The target, a histone acetyltransferase from Halorubraceae: MTGGQAEQRPLADLHPSQLLVSAEKLRGVLDWLDADDPDPEPLPYLEPVEDVGLDPGTVDSGRVVLADGHTRALAAALSGAETVPVVRDPDRDDLSMDIYRACLGWCVEAGVRRPGDLVGRVVSDDRFRAEWVERCQALAGD

The starting binder, a nanobody (VHH): QVQLVESGGGLVQAGGSLRLSCAASGSISIIDSAGWYRQAPGKQRELVAAIRGYIRIKYADSVKGRFTLSRDNAKNTVYLQMNSLKPEDTAVYYCNVRDIGDYWGQGTQVTVSS

Residues are numbered sequentially along each chain, without an antibody numbering scheme. All structures and binding effects here are computed, and none has been measured.

The site combines a hydrophobic helical surface with charged residues. The binder's CDR1 meets target K25, D125, F128 and R129. In CDR2, Y54 and I55 cover target I99, Y100, F128, W132, V133 and C136, while R56 and K58 reach an acidic target loop carrying D89 and D91.

## Trial 1: S29H

Binder S29, in CDR1, hydrogen-bonds to target D125. With histidine here, the design ranks about the same, so the replacement is not kept. H29 preserves the bond and also touches target E24, apparently to little effect.

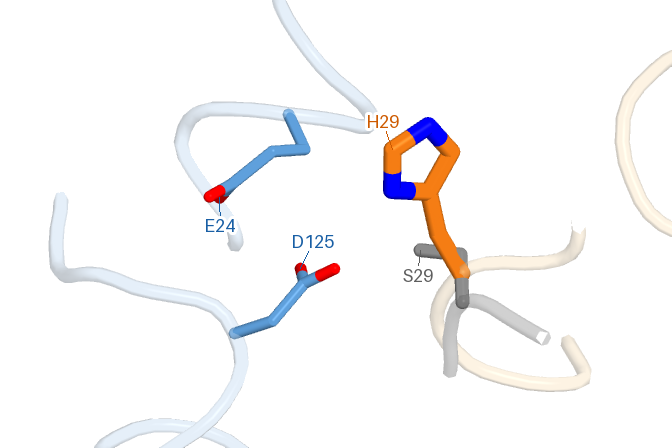
S29H beside target E24 and D125, with the old side chain gray, the new one orange and target residues blue. Each close-up shows one of several predicted models, with close polar atoms joined by dashes; the text goes by what most predictions agree on, which may be fewer bonds.

## Trial 2: I30R

Binder I30, also in CDR1, rests against target D125, F128 and R129. Arginine makes a poorer predicted binder. Its placement is uncertain, but a long cationic side chain may sit badly beside target R129.

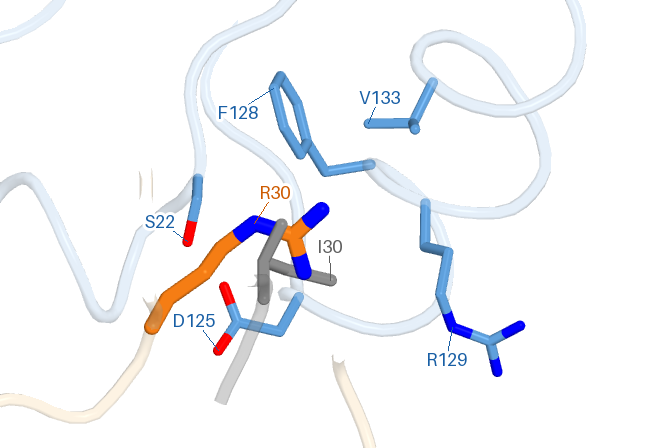
I30R with target D125, F128 and R129.

## Trial 3: I30Y

Tyrosine replaces the same isoleucine against target D125, F128 and R129. The calculation disfavors it. No reliable contacts emerge, though a rigid ring may need more room than is available.

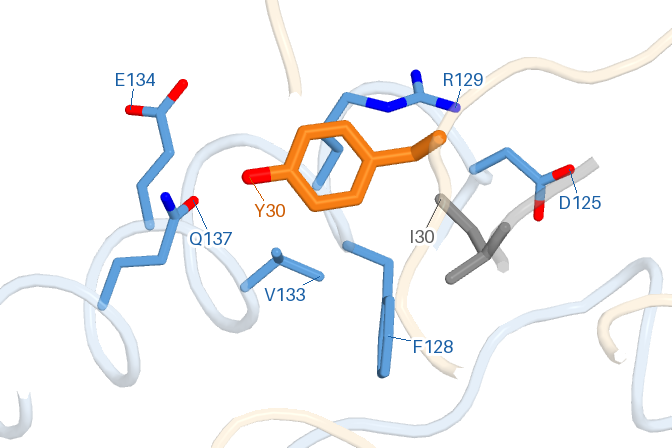
I30Y laid onto the earlier pose, near target D125, F128 and R129.

## Trial 4: Y54E + I55V

In CDR2, Y54 touches target F128, W132, V133 and C136, and binder I55 touches target I99, Y100 and C136. The pair is expected to hurt. The geometry is unresolved. Putting a charge on a hydrophobic surface is a plausible cost, but the two effects cannot be separated.

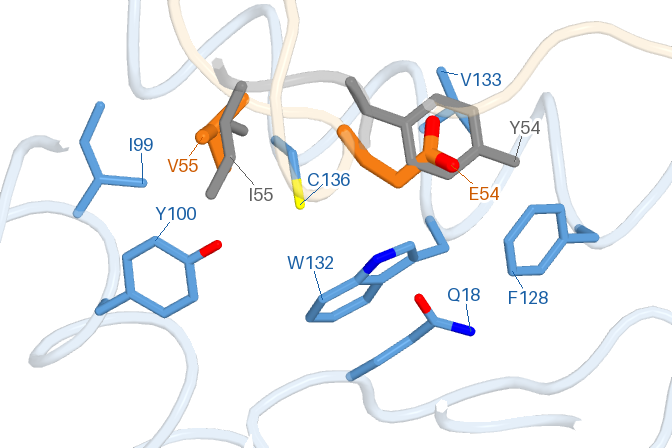
Y54E + I55V with target I99, Y100, F128, W132, V133 and C136.

## Trial 5: I30W

Tryptophan takes the place of binder I30 beside target D125, F128 and R129. This design ranks lower. It cannot be placed with confidence, but together with arginine and tyrosine it suggests that large side chains fit poorly here.

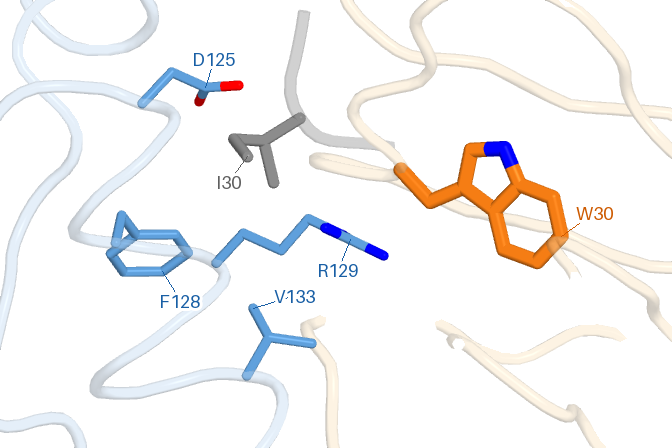
I30W with target D125, F128, R129 and V133.

## Trial 6: S29Y + I55V

Binder S29 bonds to target D125, and binder I55 lies against target I99, Y100 and C136. Predicted binding hardly changes, and the pair is dropped. In a shifted pose, Y29 touches target E24, and V55 meets target C136 and Q137. New packing of binder I100 against target V29 and W32 may offset losses that include the salt bridge from binder R56 to target D91.

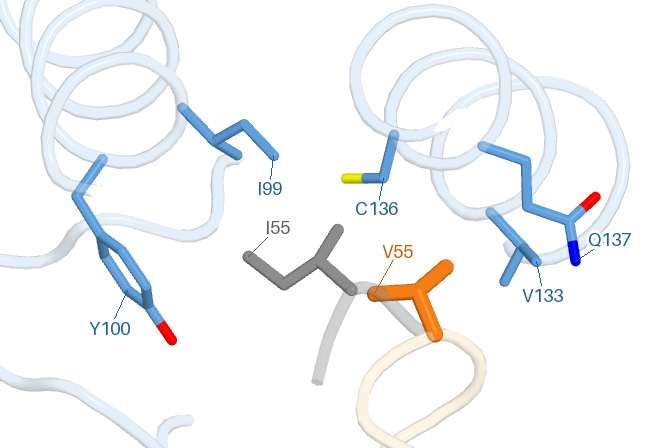
I55V with target I99, Y100, C136 and Q137.

## Trial 7: R56Y + I57R

In CDR2, R56 forms salt bridges with target D89 and D91 and touches L95, while binder I57 only grazes target D94. The variant ranks about level and is not kept. The binder shifts, setting Y56 against target D91, D94 and L95. Binder R57 pairs with target D142 and binder R52 with target D89, so new salt bridges may compensate for the old ones.

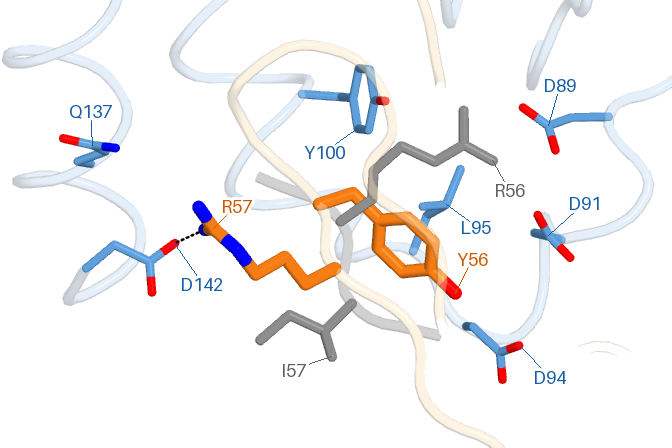
R56Y + I57R with target D89, D91, D94, L95 and D142.

## Trial 8: I30A + D32L

Binder I30 contacts target D125, F128 and R129, and its CDR1 neighbor D32 forms a salt bridge with target K25. These replacements are predicted to impair binding. The new contacts are uncertain. Alanine offers less packing surface and leucine cannot pair with a charge, so either could be responsible.

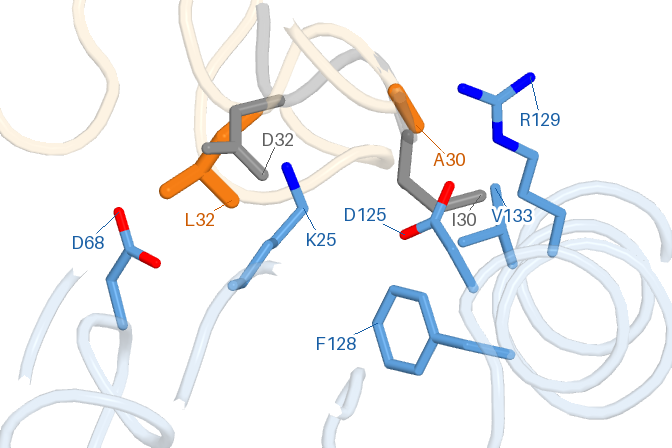
I30A + D32L with target K25, D125, F128 and R129.

## Trial 9: D32Y + R56H

Binder D32 pairs with target K25, and binder R56 with target D89 and D91. The calculation is about neutral on replacing both, so neither change stays. Y32 lies against target K25 and F128, while H56 touches target L95, S96 and Y100 and bonds to the S96 backbone. The pose shifts, pulling binder I30 from its contacts and pairing binder R52 with target D89. Gains and losses seem to cancel.

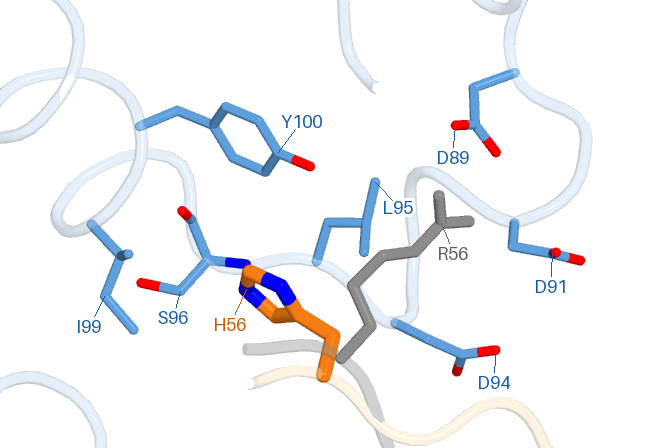
R56H with target D89, D91, L95, S96 and Y100.

## Trial 10: Y54F

This replacement removes the hydroxyl from binder Y54, which touches target F128, W132, V133 and C136. The ranking barely moves, and the start remains the best design so far. F54 retains target F128 and V133, suggesting that the ring matters more than the hydroxyl in this design.

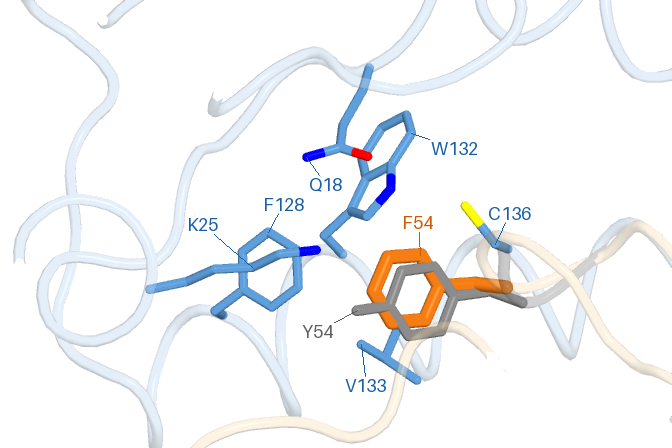
Y54F with target F128, W132, V133 and C136.

## Trial 11: I30D

Aspartate replaces binder I30 against target D125, F128 and R129. The result is a poorer predicted binder. Without a dependable pose the reason is tentative, but a carboxylate may be repelled by target D125 and costly to bury against F128.

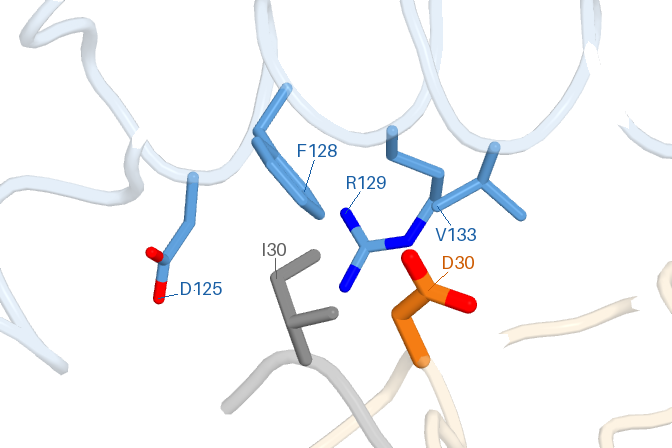
I30D laid onto the earlier pose, near target D125, F128 and R129.

## Trial 12: G53N

Binder G53, in CDR2, has no lasting contact with the target. Asparagine ranks far higher, and this becomes the best design so far. N53 hydrogen-bonds to the backbone of target A67 and rests against D68. Target Q137 gains a bond to the binder's Y54 backbone and contact with I55, which leaves target I99. The new amide probably fills an unused polar site and anchors the loop.

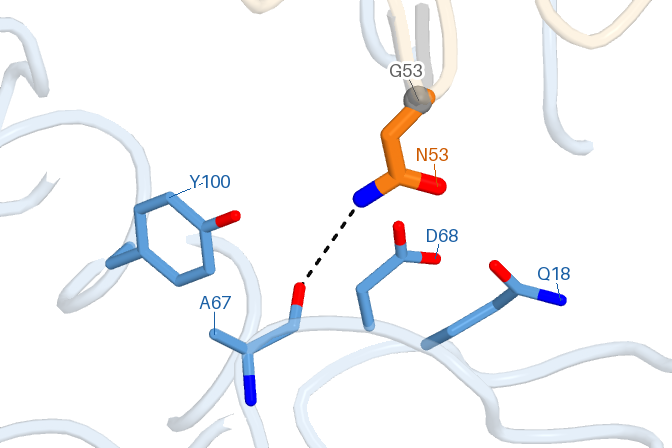
G53N with target Q18, A67, D68 and Y100.

## Trial 13: S29H + I30D

With N53 in place, binder S29 still bonds to target D125, and I30 touches target K25, D125, F128 and R129. The pair is strongly disfavored by the calculation. No trustworthy geometry results. Aspartate is the likelier cause, since on the starting design it ranked lower alone while histidine was neutral.

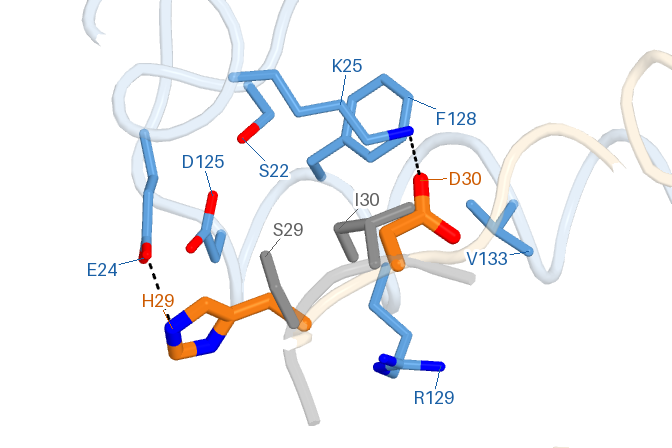
S29H + I30D with target E24, K25, D125, F128 and R129.

## Trial 14: S29M

Methionine replaces binder S29, a hydrogen-bond partner of target D125. The design is a far poorer predicted binder. M29 finds no stable contact, and the pose shifts. Despite some new contacts elsewhere, binder I30 loses target R129 and binder K58 loses target D91. Removing a polar anchor at D125 may unsettle CDR1, although trial 6 tolerates that loss in another setting.

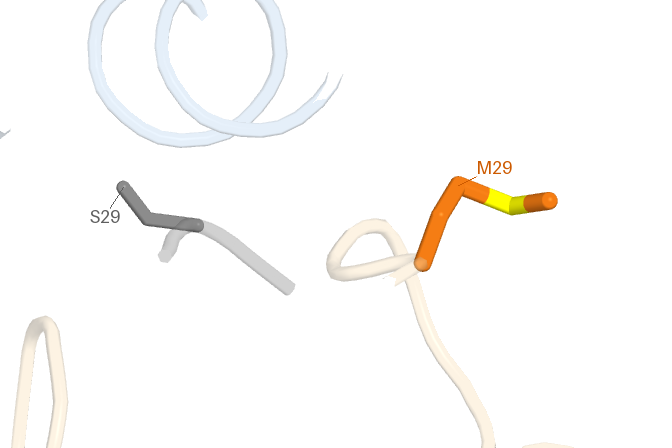
S29M with the old binder laid onto the new pose and no target residue close enough to draw.

## Trial 15: S29M + I30T

Binder S29 bonds to target D125, while I30 lies against target K25, D125, F128 and R129. Together the replacements are predicted to improve binding, and both are carried forward with N53.

T30 hydrogen-bonds to target D125, makes backbone hydrogen bonds with K25 and D125, and still touches F128 and R129. M29 now lies along target E24, K25 and D125. Some salt bridges are lost, including that from binder D32 to target K25, and D32 ends up near target D68.

Only I30T separates this design from trial 14, so threonine accounts for the reversal when M29 is present. Compact and branched like isoleucine, it probably preserves the fit while its hydroxyl restores the anchor at D125.

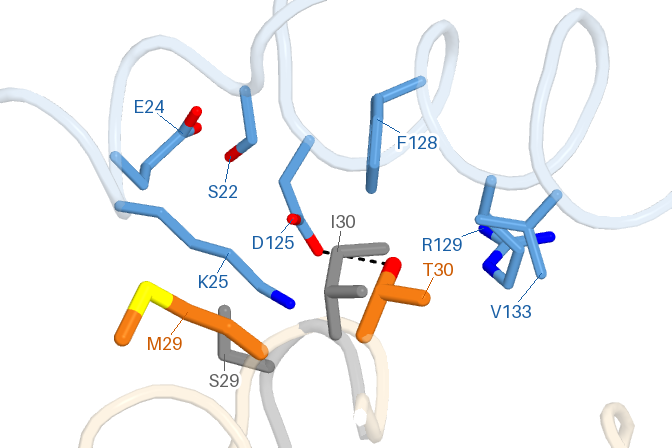
S29M + I30T with target E24, K25, D125, F128 and R129.

## Trial 16: D32R + K58R

Binder D32 now sits near the like-charged target D68, and K58 in CDR2 forms salt bridges with target D91 and D94. The double replacement ranks lower. R32 does pair with target D68, but R58 keeps only target D91. Binder T30 also loses target F128, and Y54 loses a hydrogen bond to target K25. These losses may outweigh the better charge match, though neither replacement is tested alone.

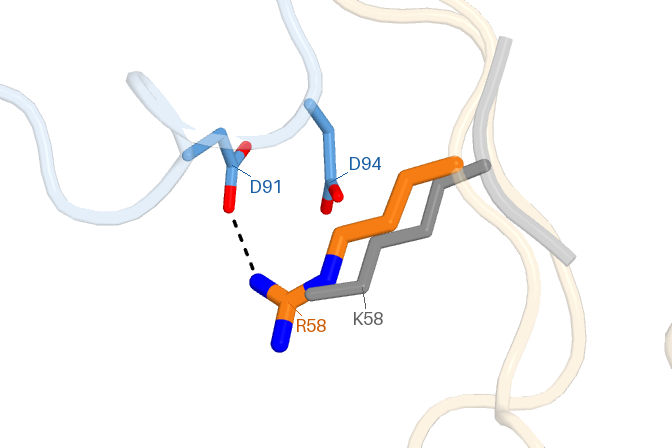
K58R with target D91 and D94.

## Trial 17: I55F + G101V

Binder I55 touches target I99, C136 and Q137, whereas G101, in CDR3, has no persistent target contact. The calculation favors the pair, giving a new best design so far. F55 lies against target I99, Y100 and A140, while binder M29 loses target D125. The larger ring plausibly suits this hydrophobic patch. V101 makes no steady contact, but an indirect contribution cannot be excluded.

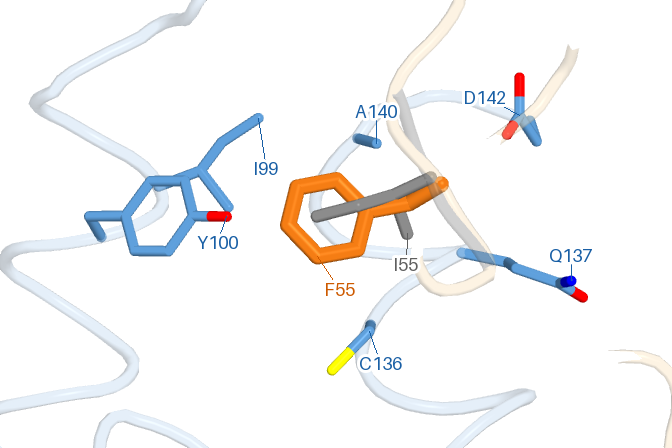
I55F with target I99, Y100, C136, Q137 and A140.

## Trial 18: M29E

Binder M29 rests against target E24 and K25. Glutamate is expected to hurt and is not kept. E29 touches only target E24, where like charges may repel. Target K25 gains a salt bridge with binder D99 but loses its hydrogen bond to Y54 and its contact with I100.

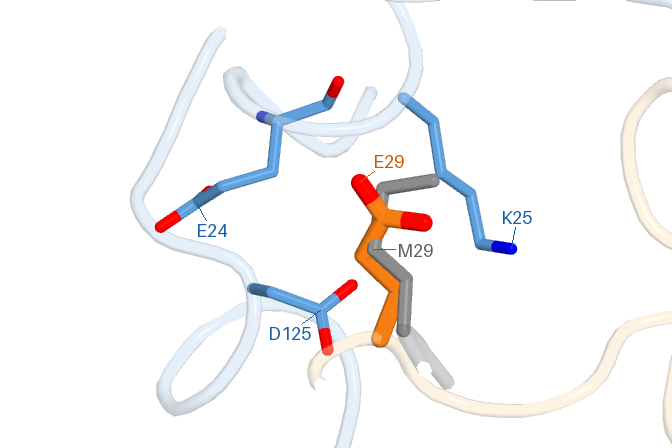
M29E with target E24, K25 and D125.

## What the predictions favor

The best design overall comes from trial 17. It carries S29M + I30T + G53N + I55F + G101V and is a far better predicted binder than the start, with a confidently modelled interface.

Its sequence: QVQLVESGGGLVQAGGSLRLSCAASGSIMTIDSAGWYRQAPGKQRELVAAIRNYFRIKYADSVKGRFTLSRDNAKNTVYLQMNSLKPEDTAVYYCNVRDIVDYWGQGTQVTVSS

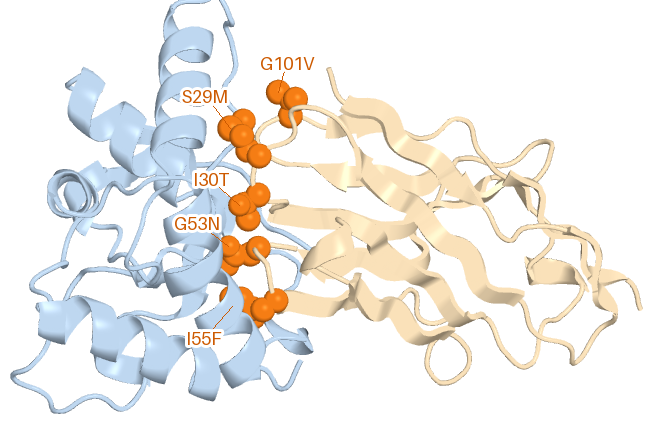
The final complex, with the target pale blue, the binder pale orange and side chains that differ from the start as orange spheres.

In CDR2, the predictions favor asparagine at 53, bonded to the backbone of target A67, which is the clearest gain from a single replacement. They favor an aromatic ring at 54 against target F128 and V133, and a hydrophobic side chain at 55 against target I99 and Y100, with phenylalanine tested only alongside V101. Binder R52, R56 and K58 complement target D89, D91 and D94, although R56 can be exchanged when other contacts appear. Further modelled contacts join framework R71 and N73 to target Q137, and CDR3 R98 and I100 to target E41 and the K25 helix, respectively.

In CDR1, the predictions favor a compact, branched residue at 30 against target F128 and R129, along with a hydrogen bond to target D125. Threonine supplies both, and methionine at 29 is favored only in its company. They disfavor bulky or charged side chains at 30 and glutamate at 29, and possibly glutamate at 54, which appears only in a pair.